Nanobody designs against a bacterial PaaI family thioesterase

The starting design was a nanobody that sat against several strands and adjoining loops of a bacterial PaaI family thioesterase. All structures and shifts in binding described here came from computation, not experiment.

Target: MTVQGGDVQKTHLCVSAEFVGQVERIESGKSSRVSLTVNSKMRVDEKGLAHGGFAFGLADYAAMVAVNDPYVVLLSSQARFLKPVIVGDRLEAQAEVTDEEGKKRKVHCEVFNQDRQKVFEGEFLCLVLTQHLLDKRID

Starting design: EVQLVESGGGLVQPGGSLTLSCAASGFTFSIASMAWYRQAPGKKRELVAFIYPSGDTYYMDSVKGRFTISRDNAKNSVYLQMNSLRAEDTAVYYCAADRRGEEDPSWGQGTLVTVSS

Numbering runs sequentially along each chain, not by an antibody scheme. The binder's CDR2 set aromatic rings against target F112 and R116, and an aspartate against target R25 and R33. Its CDR3 made backbone hydrogen bonds to target K83, K118 and E121. Every swap below was in the binder.

1. D56S replaced the CDR2 aspartate that formed salt bridges with target R25 and R33. The design was predicted to bind worse than the start. It could not be placed reliably, perhaps because a neutral serine cannot balance the arginines' charge.

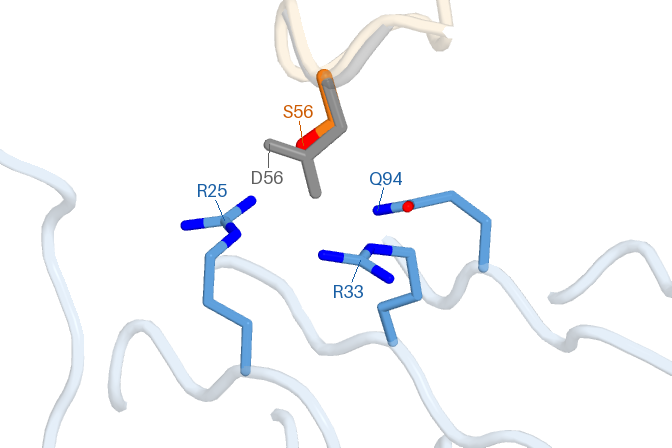
D56S laid onto the earlier pose near target R25 and R33, with the old side chain gray, the new one orange and target residues blue. These views use one predicted model apiece and draw its polar contacts as dashes; the description keeps to bonds found in a majority of the models.

2. R100T/E103A changed CDR3, where R100 lay against target H108 and paired with target E123, while E103 touched target L82 and made a backbone hydrogen bond to target K83. Predicted to bind better, this design became the running best. T100 and A103 kept the packing without those polar links, and in CDR1, I31 and S33 gained contact with target H108 and F112, respectively. Shorter, uncharged side chains may have let the binder settle closer, though neither swap was tested alone.

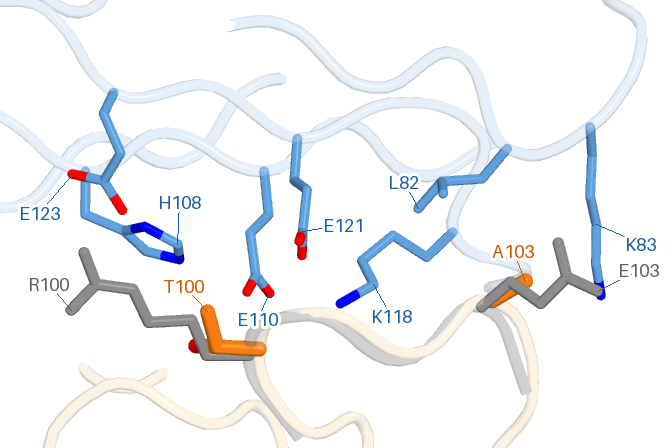
R100T/E103A with target L82, K83, H108 and E123.

3. D56S was repeated on the new running best, where the aspartate paired with target R33. This time the design was predicted to bind far worse. No dependable pose emerged, again suggesting a need for the negative charge.

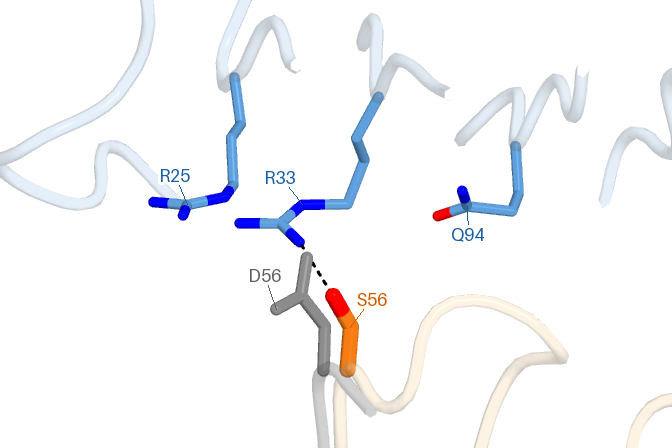
D56S with target R25, R33 and Q94.

4. I31N/F50H altered a CDR1 isoleucine resting on target H108 and a CDR2 ring lying against target F112 and R116. Predicted binding was worse. N31 had no lasting contact, while H50 stayed on F112 and hydrogen-bonded to R116. Binder S54 gained contacts with target E96, but binder S33 left F112, binder Y52 lost target R33 and E92, and binder D56 neared the like-charged target E27. The polar replacements may have unsettled the surrounding fit.

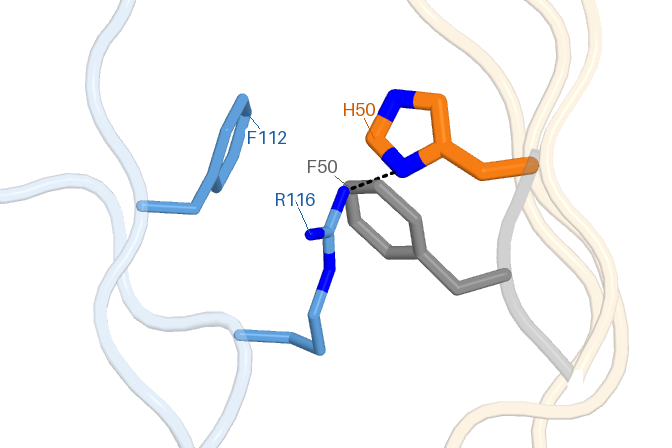
F50H with target F112 and R116.

5. Y58D put an acid in place of the CDR2 tyrosine that leaned on target R116. The design was predicted to bind far worse than the running best. Its placement was uncertain; the arginine probably favored a broad ring over a short side chain, even one of opposite charge.

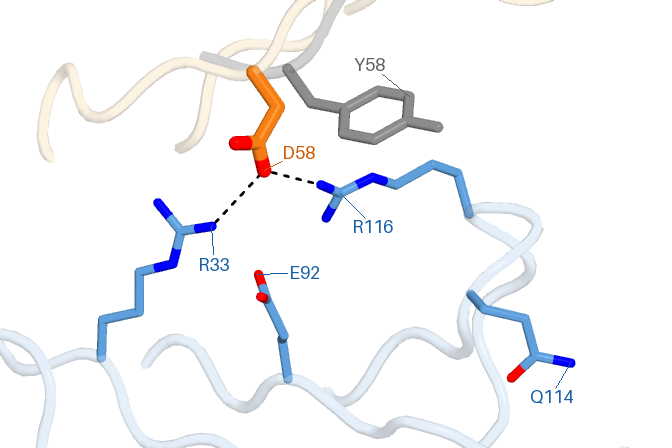
Y58D with target R33, E92, Q114 and R116.

6. D104R reversed the charge of the CDR3 residue salt-bridged to target K83. The prediction was for worse binding. The new arginine sat close to that lysine, likely turning attraction into repulsion.

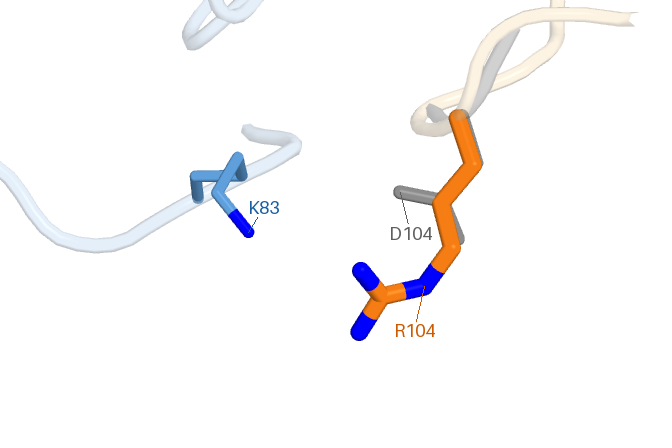
D104R with target K83.

7. S54M/D104S replaced a CDR2 serine, hydrogen-bonded to target Q94 and through backbone to target E96, and the aspartate paired with target K83. This design was predicted to bind far worse and had no trustworthy pose. Methionine's bulk, the missing charge pair or both could have been responsible.

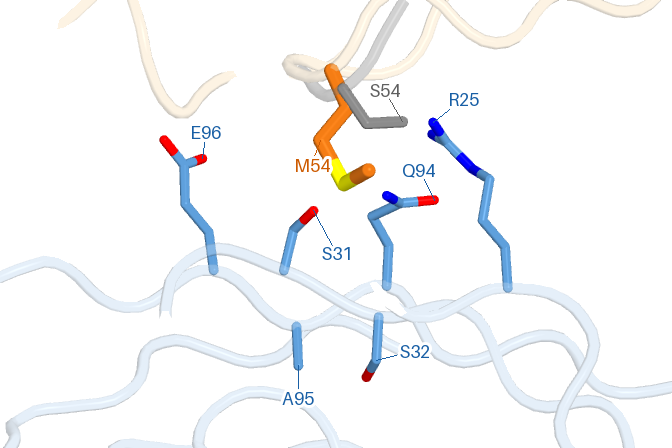
S54M with target S31, Q94 and E96.

8. S33R lengthened the small CDR1 residue that touched target F112. Predicted binding came out far worse. With no reliable pose the cause remained open, but there may have been too little room for arginine beside the ring.

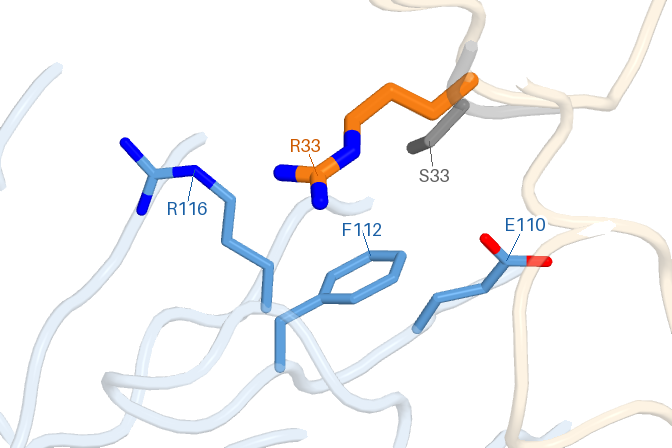
S33R with target E110, F112 and R116.

9. Y52E/S54N changed CDR2, where Y52 rested against target R33, Q94 and F112 and hydrogen-bonded to target E92 and R116, and S54 bonded to target Q94 and E96. The pair was predicted to bind far worse, with no settled placement. Losing so well-connected a tyrosine was a plausible cause, although the swaps were not separated.

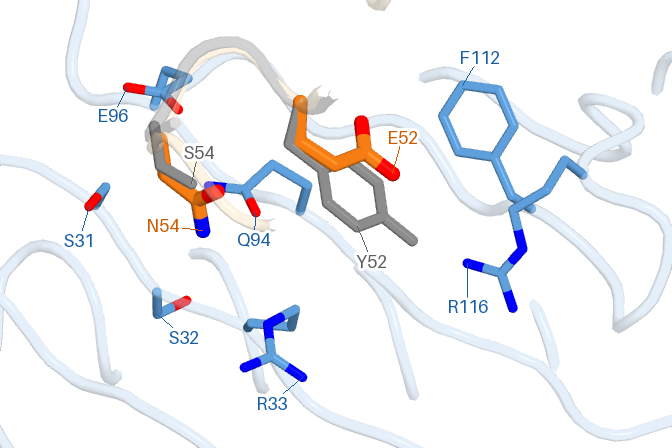
Y52E/S54N laid onto the earlier pose, with target R33, Q94, E96, F112 and R116.

10. D98R swapped the CDR3 aspartate lying against target F112 for arginine. The design was predicted to bind far worse. R98 still touched F112 and added a hydrogen bond to the backbone of target R116, but binder S33 lost its contact with the ring. A long, positive side chain may have crowded this spot.

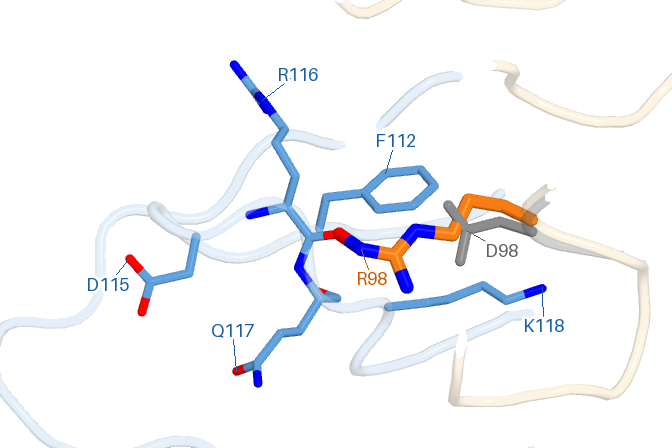
D98R with target F112, R116 and K118.

11. S33I/A103W enlarged two small residues, which touched target F112 and L82, respectively. Binding was predicted to be far worse. The binder found no clear position, possibly because one or both sites could not take the bulk.

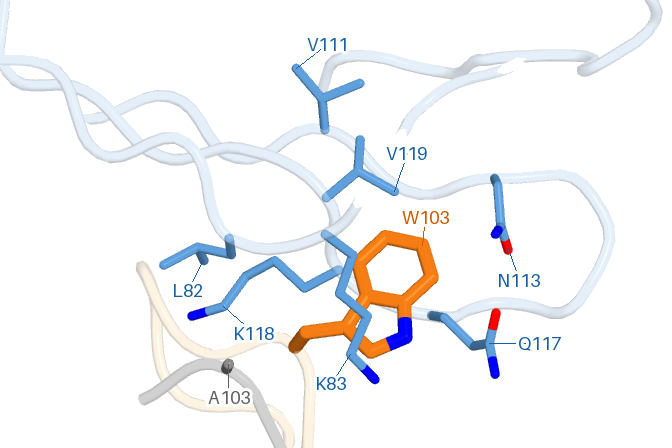
A103W laid onto the earlier pose, with target L82, K83 and K118.

12. Y58L/E102R replaced the tyrosine on target R116 and a CDR3 glutamate that made a backbone hydrogen bond to target K118. The result was predicted to bind far worse, and its pose was unresolved. Losing the ring, as in Y58D, may have mattered, as may a positive charge near the lysine.

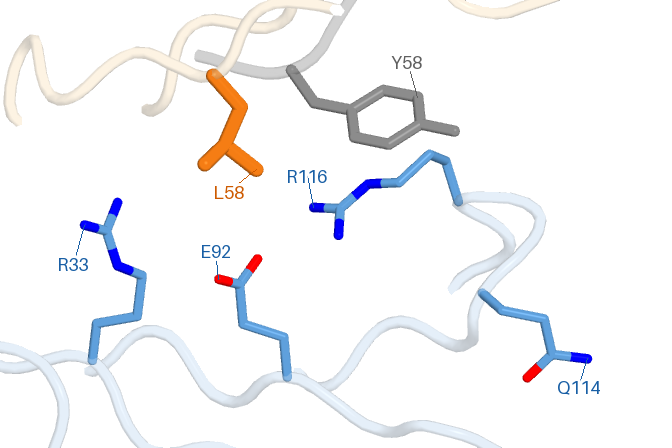
Y58L with target R33, E92, Q114 and R116.

13. D98N turned the aspartate against target F112 into its neutral amide. The design was predicted to bind far better and became the running best. N98 kept the same contact and binder S54 lost its hydrogen bond to target Q94, so the contacts did not explain the gain. Taken with D98R, it suggested that a compact, uncharged residue was easier to bury beside the ring.

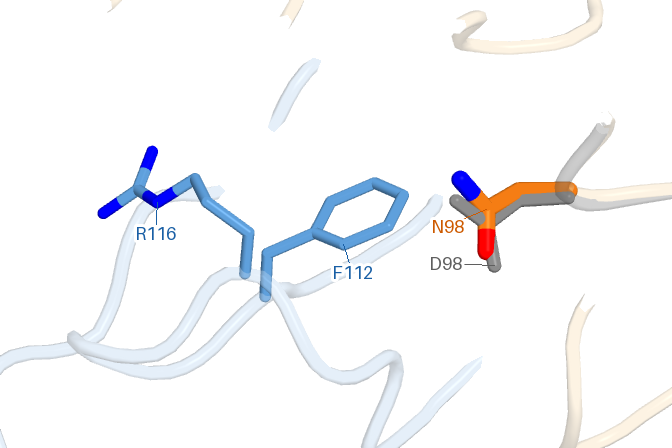
D98N with target F112 and R116.

14. P53A/S54R changed a CDR2 proline resting on target E96 and a serine that now only grazed target S31, Q94 and E96. Against the new running best, it was predicted to bind far worse. R54 formed salt bridges with target E27 and E96 and lay against target S31, but A53 hardly reached E96, binder I31 lost target H108, and binder Y52 lost target R33. The new charge pairs apparently could not offset lost packing or a looser loop.

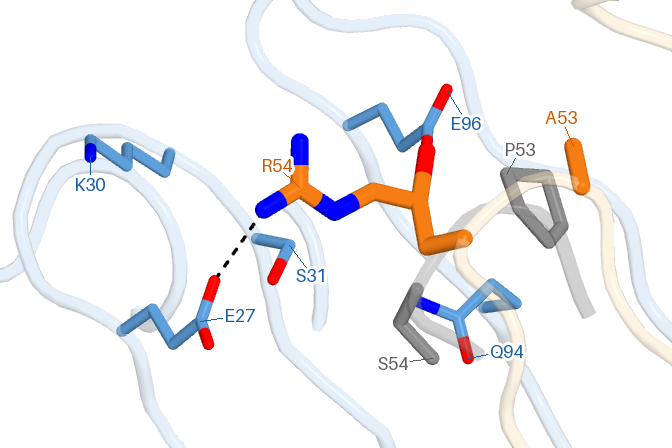
P53A/S54R with target E27, S31, Q94 and E96.

15. S33R/S54F replaced the serine on target F112 and the one skimming target S31, Q94 and E96. Far worse binding was predicted, and no convincing pose formed. S33R had fared similarly alone, so the phenylalanine's part was unclear.

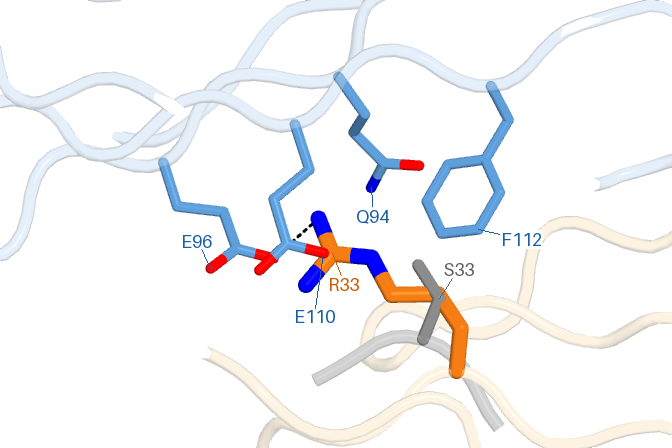
S33R with target Q94, E96, E110 and F112.

16. S33M/G101S changed the serine touching target F112 and a CDR3 glycine whose backbone hydrogen-bonded to target R80 and E121. This design was predicted to bind far worse and could not be positioned with confidence. Methionine may have been too large, or the loop may have needed glycine's flexibility.

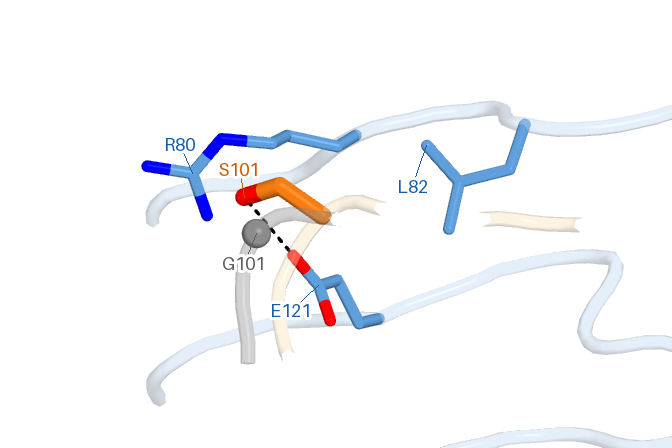
G101S with target R80, L82 and E121.

17. F50I/Y58R removed two CDR2 rings, both against target R116, with F50 also on target F112. The design was predicted to bind far worse. Its pose was indeterminate; lost aromatic packing and repulsion between arginines were both plausible causes.

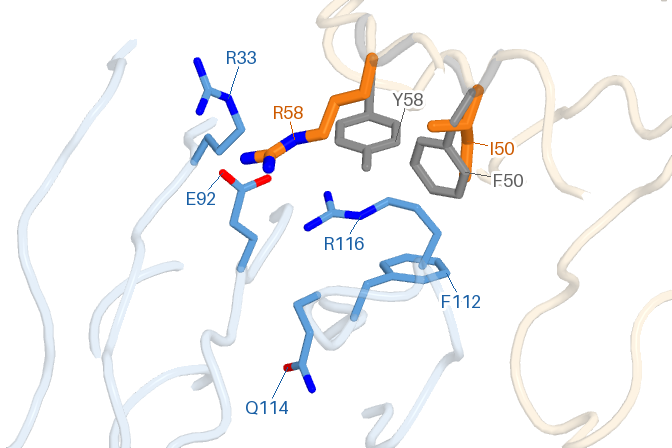
F50I/Y58R laid onto the earlier pose, with target F112 and R116.

The best design overall was design 13, carrying D98N/R100T/E103A. It had a confidently modelled interface and was predicted to bind far better than the start.

Final design: EVQLVESGGGLVQPGGSLTLSCAASGFTFSIASMAWYRQAPGKKRELVAFIYPSGDTYYMDSVKGRFTISRDNAKNSVYLQMNSLRAEDTAVYYCAANRTGEADPSWGQGTLVTVSS

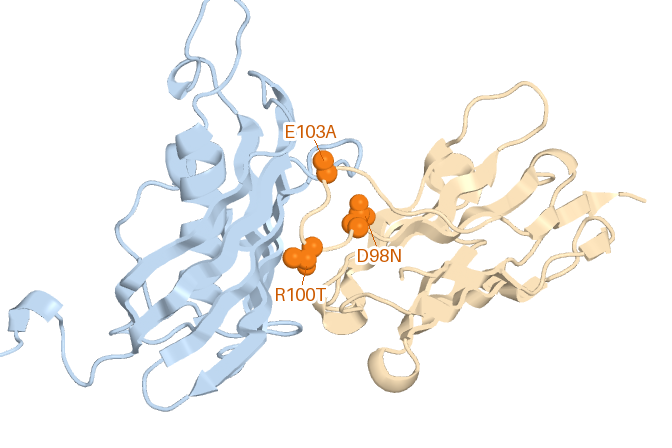
The final complex, with the target pale blue, the binder pale orange and the side chains of D98N/R100T/E103A as orange spheres.

The predictions favored a binder that surrounded target F112 and R116 with aromatic F50, Y52 and Y58, supported by framework L47, a small S33 and a compact, neutral N98. They favored acids at binder positions 56 and 104, facing target R25 and R33, and target K83, respectively. In CDR3, they favored short, uncharged T100 and A103 together, against target H108 and L82, with binder R99, G101 and E102 making backbone hydrogen bonds. Binder I31, P53 and a small S54 also appeared worth keeping, although they, like F50, Y52, G101 and E102, were changed only in pairs. The predictions argued against bulk at binder positions 33 and 54, arginine at 98 or 104, removing the CDR2 rings, and trading close packing for extra salt bridges.